The target was a protein tyrosine phosphatase.

Target sequence: MFDSILVVCVGNICRSPTGERLLKQVLPAKKVASAGVGALVGKPADAMATDVANKHDLSLEGHVAQQLTSALCRQYDLILVMEKEHIEAVCRIAPEVRGKTMLFGRWLEQQEIADPYRKSREAFEFVYSQLEQSAQKWVQVLSR

Starting binder sequence: NLEDQVRVRRAFIRRVGRFIIELVEEGAEKHPGLMRLLLDVLRNSVKNHIVLSRALRRERRANQ

Structure prediction before any mutation:
Amino acid sequence: MFDSILVVCVGNICRSPTGERLLKQVLPAKKVASAGVGALVGKPADAMATDVANKHDLSLEGHVAQQLTSALCRQYDLILVMEKEHIEAVCRIAPEVRGKTMLFGRWLEQQEIADPYRKSREAFEFVYSQLEQSAQKWVQVLSR
Amino acid sequence: NLEDQVRVRRAFIRRVGRFIIELVEEGAEKHPGLMRLLLDVLRNSVKNHIVLSRALRRERRANQ
């Protein structure tokens, strides 16, 4: 159970691609993908997000932003979002997945992960740190 | 559609329930984080089932 995880933000270029790749790195046997509730469909990961991830030896190469759909949501056991507001956005698209939709930062006291888009490198580094710590907690929770 | 949404959610609830039973048989205390996650997901999915099932019944009445 929980063999598939979908990571969701708004644009699918800054937060969710990094969250996806971090979870893939620490949970290599699981199916992990990402999408956006208002995706910049077809775009690669944000340049700053990519630079920060590369500094931490995490590749975002090959990422292609995709729009969240109900069909996509149904393919995954867990849907992990960045902010509480995103839970409602996901449920407007796919009401049937509310029960498996929760914060990526759930195990860091339900911490929300703010959008770093068009902000400083420091903002992107902080978001990276939040995603990394959260991913490690998910490994601990999902390990049997 | 609402029927499809109810069906998909019901199937998911059944899968979660089967996995909870598996963990209980193995020893519920062995995986406390996973057990807590499963119970939260089950609770929230049952609440969601009630909401969607009511919406489906309303839709069916409106179409009579």

All structures and outcomes here were predicted computationally, and none was checked by experiment.

The first mutant combined F19I, N44L and N48S. In the starting binder, F19 on helix 1 lay against target M1 and R144, while on helix 2, N44 met target G99 and N48 grazed the target's P95–G99 loop. What followed was an impairment of predicted binding. I19 kept M1 but lost R144, L44 stayed on G99, and S48 only brushed P95. Losing an aromatic ring or either amide could have mattered, but the effects were not separable.

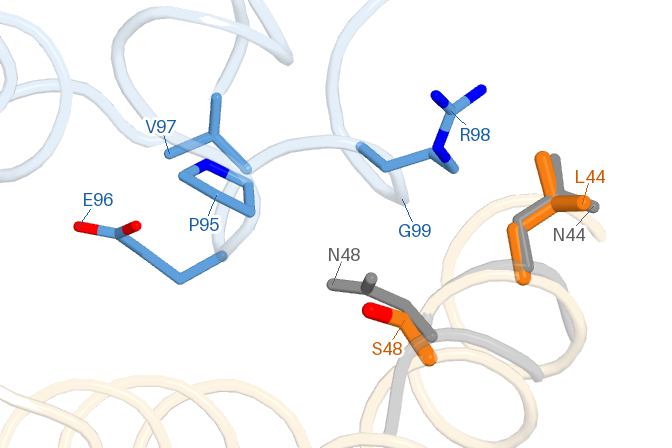
N48S and N44L are shown beside target P95–G99, with old side chains in gray, new ones in orange and target residues in blue. Each close-up shows one of several predicted models, with close polar atoms joined by dashes; only those that persist from model to model count as bonds in the text.

The starting sequence remained the parent for Q5F, R36F and V41S. Binder Q5 had rested on target P95 and E96, R36 had no lasting contact, and V41 touched target F2. Modeling suggested that the binder lost much of its affinity. F5 kept the same partners and F36 reached target W107, while S41 gave up F2 and hydrogen-bonded to the backbone of target G99. The lost hydrophobic contact with F2 was a plausible cause, though V41S was never tested alone.

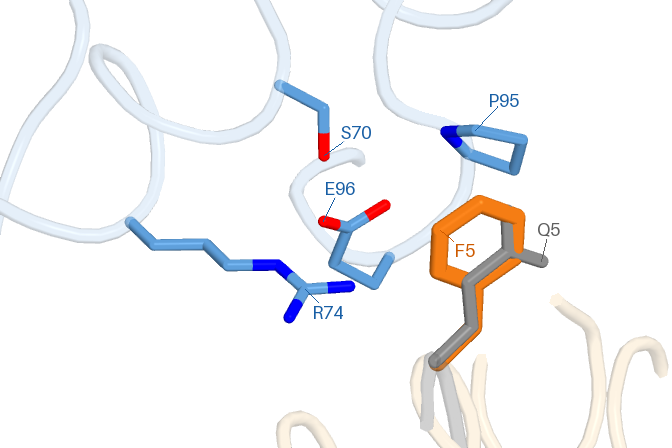
Q5F is shown with target S70, R74, P95 and E96.

N48I by itself replaced the helix 2 asparagine that skimmed the target's P95–G99 loop. When the binder took on this mutation, the result was a loss of predicted binding. I48 settled against target R98, but binder V16, L37 and N44 lost their respective contacts with target M1, V141 and G99. A branched, nonpolar side chain may have fitted this loop poorly enough to shift the binder.

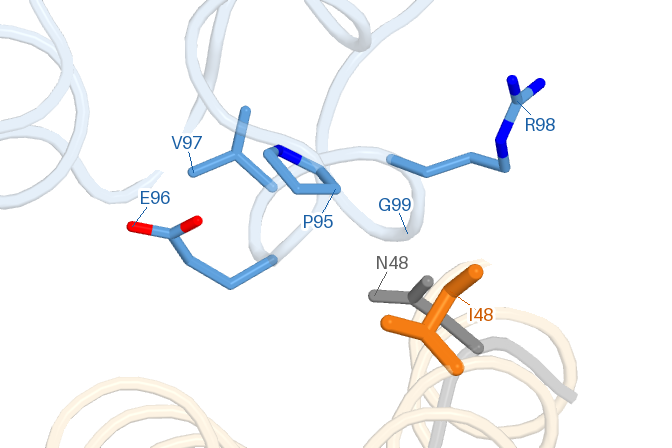
N48I is shown beside the target loop from P95 to G99.

L38R put a positive charge on helix 2 where leucine had contacted target F2. This mutant was predicted to bind far more loosely than the parent sequence. R38 still touched F2 but sat close to target R144. Binder F19 and L23 both lost R144, and binder L52 lost target P95. Repulsion between the arginines, along with the cost of placing a charge in a hydrophobic patch, was the likely explanation.

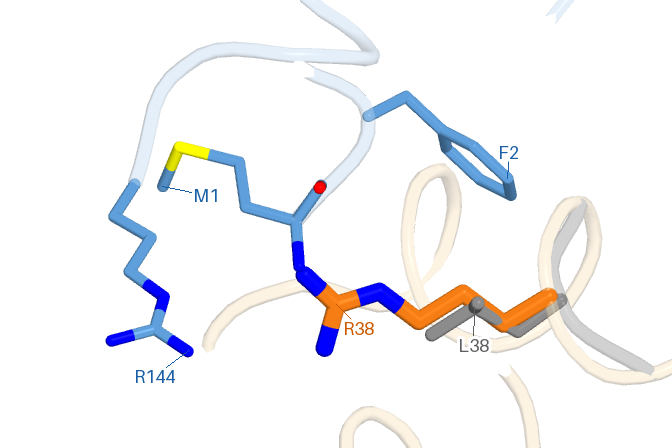
L38R is shown with target M1, F2 and R144.

Helix 2 was next changed by L34F, R36D and L52F. L34 had touched target F2, R36 had no regular partner, and L52 had lain on target P95 and E96. There was little net effect on computed binding, and the mutations were not kept. F34 extended from F2 to target L142 and R144, D36 found no partner, and F52 held only P95. Each change may have been tolerated, or gains and losses may have cancelled.

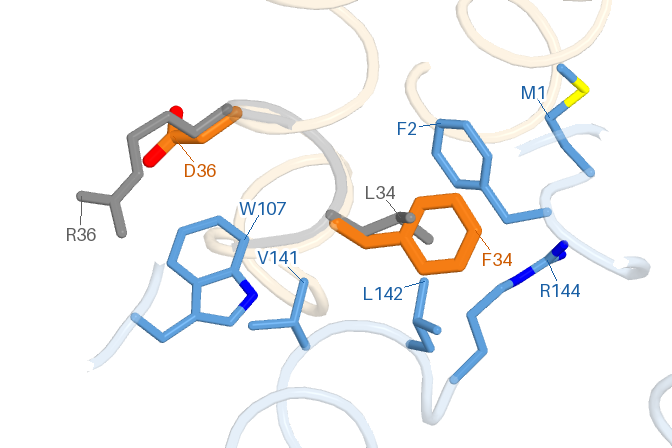
L34F and R36D are shown with target M1, F2, W107, V141, L142 and R144.

S45H enlarged a helix 2 serine that had only just reached target G99. Upon this mutation, the modeled binder lost affinity. H45 pressed against G99 and binder F12 picked up target D77, but binder V16 left target M1, and binder L52 left target P95 and E96. The imidazole ring probably needed more room than the loop offered, pushing other parts of the binder away.

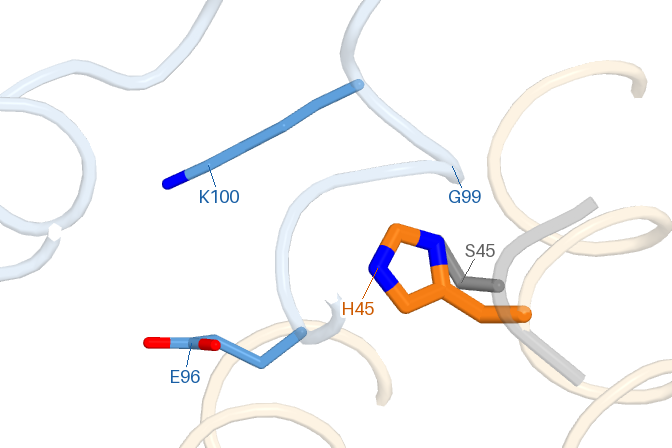
S45H is shown with target E96, G99 and K100.

L38A shortened the helix 2 leucine lying against target F2. The result was an improvement in predicted binding, and this mutant became the parent sequence. A38 still touched F2, and its neighbors rearranged. Binder F19 moved from target R144 to F2, binder L34 moved from F2 to target L142 and R144, and binder L23 lost R144. The smaller side chain seemingly made room for the rings of F19 and F2 to meet, without the bulk or charge of arginine.

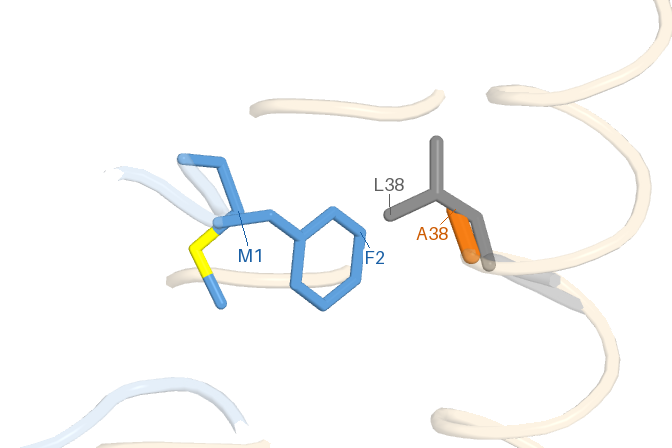
L38A is shown with target M1 and F2.

D4N, V41A and N48L were then made together. In the new parent sequence, binder D4 formed a salt bridge with target R74, V41 contacted target F2, and N48 leaned on target R98. The mutant was expected to hold the target far more loosely. N4 and L48 were left with glancing contacts to those arginines, and A41 scarcely reached target F2 and G99. Any of these weakened interactions could have contributed.

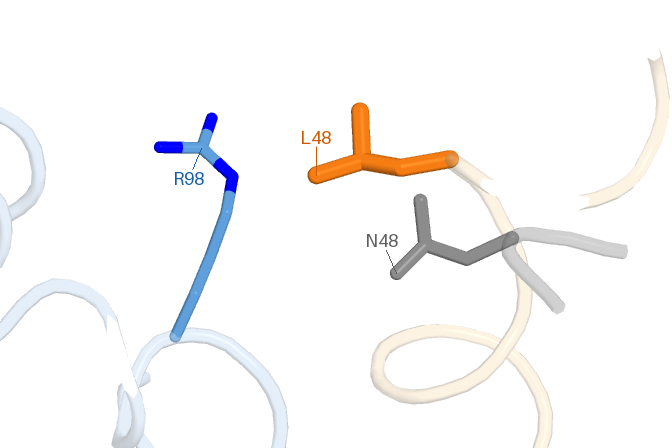
N48L is shown beside target R98, with the old binder laid onto the new pose.

Another mutant carried D4E, H31W and L42F. Binder D4 had paired with target R74, H31 in the loop between the helices had rested on target R144, and L42 had no persistent contact. An enhancement of predicted binding followed, and all three mutations joined L38A in the parent sequence. E4 preserved the salt bridge, W31 lay against R144, and F42 remained without a target partner. Binder V41 gained target K100, while binder Q5 lost target P95. Glutamate's longer reach, the broader ring or altered packing within the binder might have helped, but this mutant could not distinguish them.

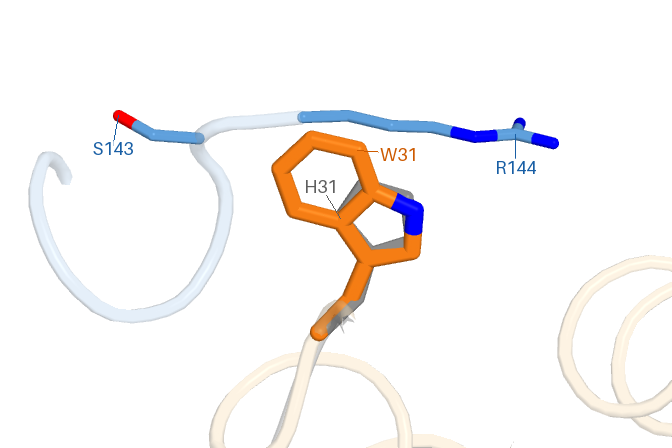
H31W is shown with target S143 and R144.

E4F, L37Y and N48D came next. Binder E4 had paired with target R74, and L37 had filled a pocket lined by target F2, L78, M102, W107, W138 and V141. Binder N48 had touched target R98 and hydrogen-bonded to the backbone of target P95. Modeling suggested a large loss of affinity. The mutant could not be placed reliably on the target, so its contacts were unknown. Removing the salt bridge, forcing tyrosine into the pocket and losing asparagine's hydrogen-bond donor were all possible causes.

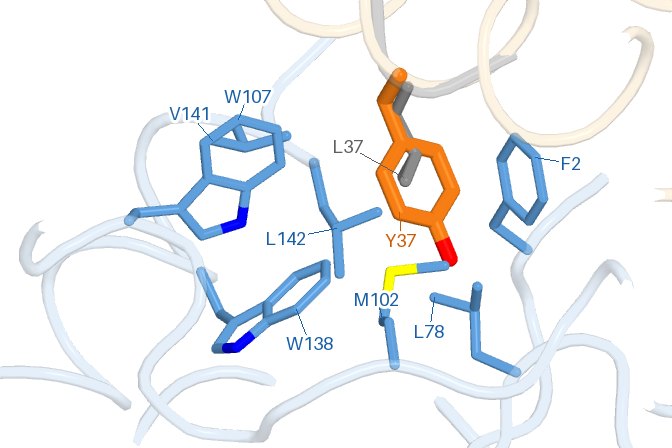
L37Y is laid onto the parent's pose among target F2, L78, M102, W107, W138, V141 and L142.

W31H restored histidine at the binder loop position where tryptophan met target R144. The result was essentially no change in predicted binding, and the parent sequence kept W31. H31 lay against the same arginine, so either ring appeared adequate. The earlier gain therefore probably owed more to D4E, L42F or both than to H31W.

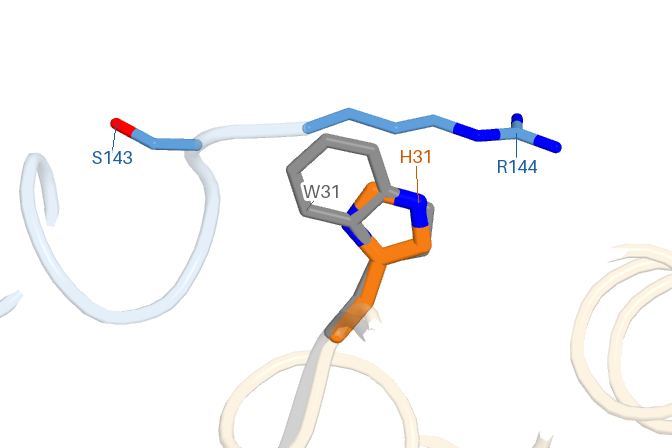
W31H is shown with target S143 and R144.

R18E reversed the charge of a helix 1 residue that had no sustained contact with the target. This mutant was computed to bind much like the parent sequence and was not carried forward. E18 also found no partner, which suggested that the position lay outside the interface.

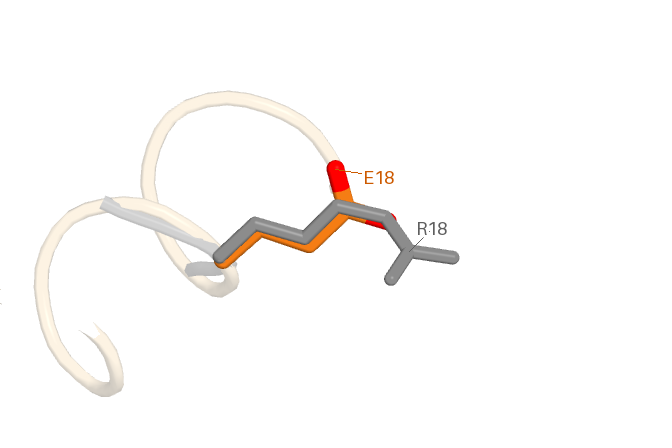
R18E is shown with no target residue close enough to be drawn.

Helix 1 was also changed by R9T, at an arginine that had lain against target E96. What followed was stronger predicted binding, and T9 entered the parent sequence. Threonine kept the E96 contact, while binder E4 added packing against target R74, Q5 regained target P95, and V8 reached E96. Despite its opposite charge, R9 had formed no salt bridge with E96, and a shorter residue may have let this end of the helix sit closer.

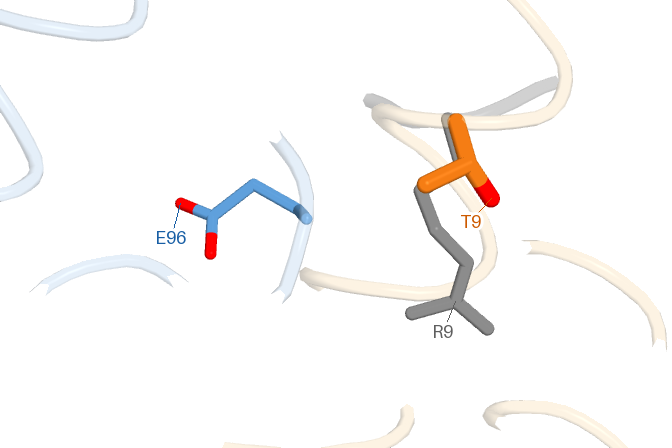
R9T is shown beside target E96.

E26Q neutralized the helix 1 glutamate that formed a salt bridge with target R144. Modeling suggested that the binder retained its affinity, and the parent sequence kept E26. Q26 hydrogen-bonded to the same arginine, so a neutral polar partner seemed sufficient there.

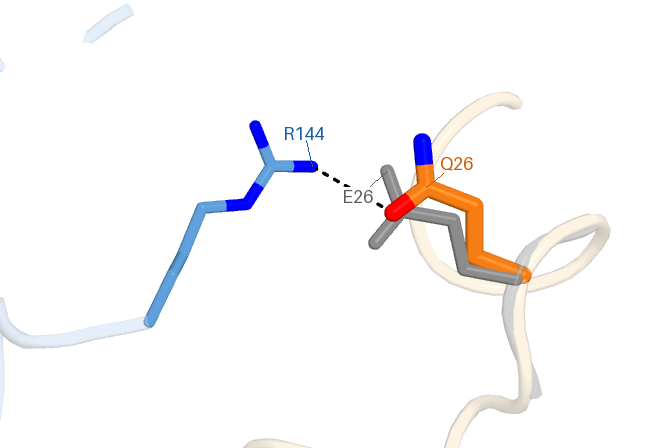
E26Q is shown beside target R144.

Q5E added a negative charge where the binder's glutamine touched target P95 and E96. With this mutation, predicted binding was about unchanged, and Q5 was kept. E5 held both contacts despite sitting near the like charge of E96. The contacts did not explain why this went unpenalized, although exposure to solvent could have softened the repulsion.

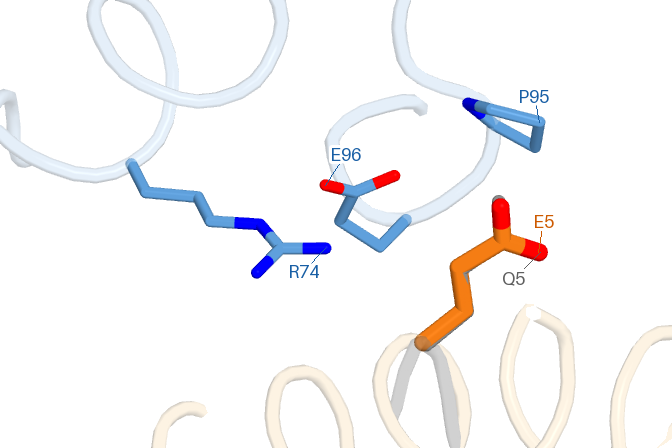
Q5E is shown with target R74, P95 and E96.

V16D, L37W and N48M were combined in a further mutant. Binder V16 had contacted target M1, L37 had occupied the hydrophobic pocket around target M102 and W138, and N48 had engaged target R98 and the P95 backbone. This binder was predicted to bind far more loosely than the parent sequence. No trustworthy arrangement of the complex emerged. A charge against M1, an oversized ring in the pocket or the lost hydrogen bond could each have been responsible.

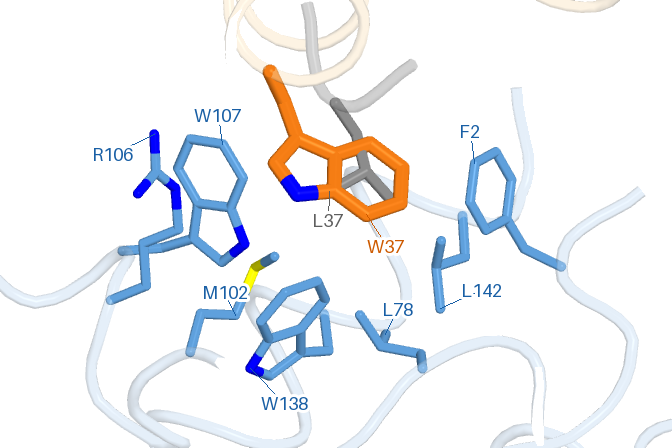
L37W is shown with target F2, L78, M102, R106, W107, W138 and L142.

The best design overall carried D4E, R9T, H31W, L38A and L42F. It was predicted to bind far better than the starting sequence, and its interface was modeled with confidence.

Final binder sequence: NLEEQVRVTRAFIRRVGRFIIELVEEGAEKWPGLMRLALDVFRNSVKNHIVLSRALRRERRANQ

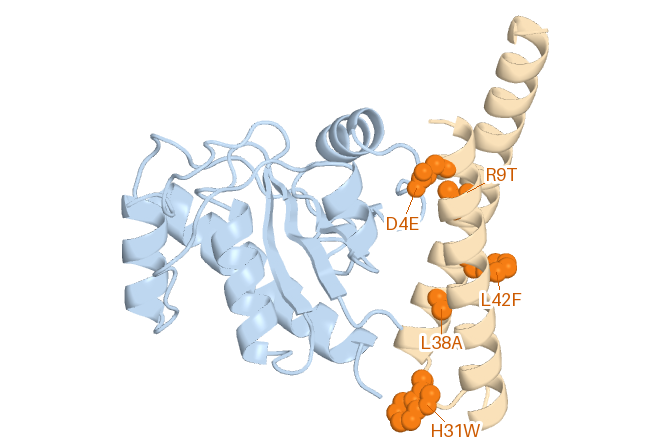
The whole final complex is shown with the target in pale blue, the binder in pale orange and the side chains that differ from the start as orange spheres.

Taken together, the predictions favored a closely fitted hydrophobic center. Binder F12, V16 and F19 covered target M1, binder F19, A38 and V41 surrounded target F2, and binder L37 filled the neighboring pocket. Position 38 gave the clearest lesson, with alanine preferred to leucine and arginine strongly disfavored. Leucine at 37 and valine at 16 and 41 were the safer choices, although their replacements appeared only alongside other mutations.

Along the target's P95–G99 loop, the predictions favored compact polar side chains on the binder: threonine over arginine at 9, serine over histidine at 45, and asparagine at 48. Every mutant that replaced N48 fared worse, though only N48I isolated that position. Around the center, the best design paired binder E4 with target R74, R15 with target D77, D40 with target R106, and E26 with target R144. There was latitude for glutamine at binder position 26, histidine at 31, and glutamate at 5 or 18. The predictions argued against charge in the M1–F2 patch, added bulk at binder position 45 and, less certainly, large aromatic rings at 37 or loss of the acid at 4.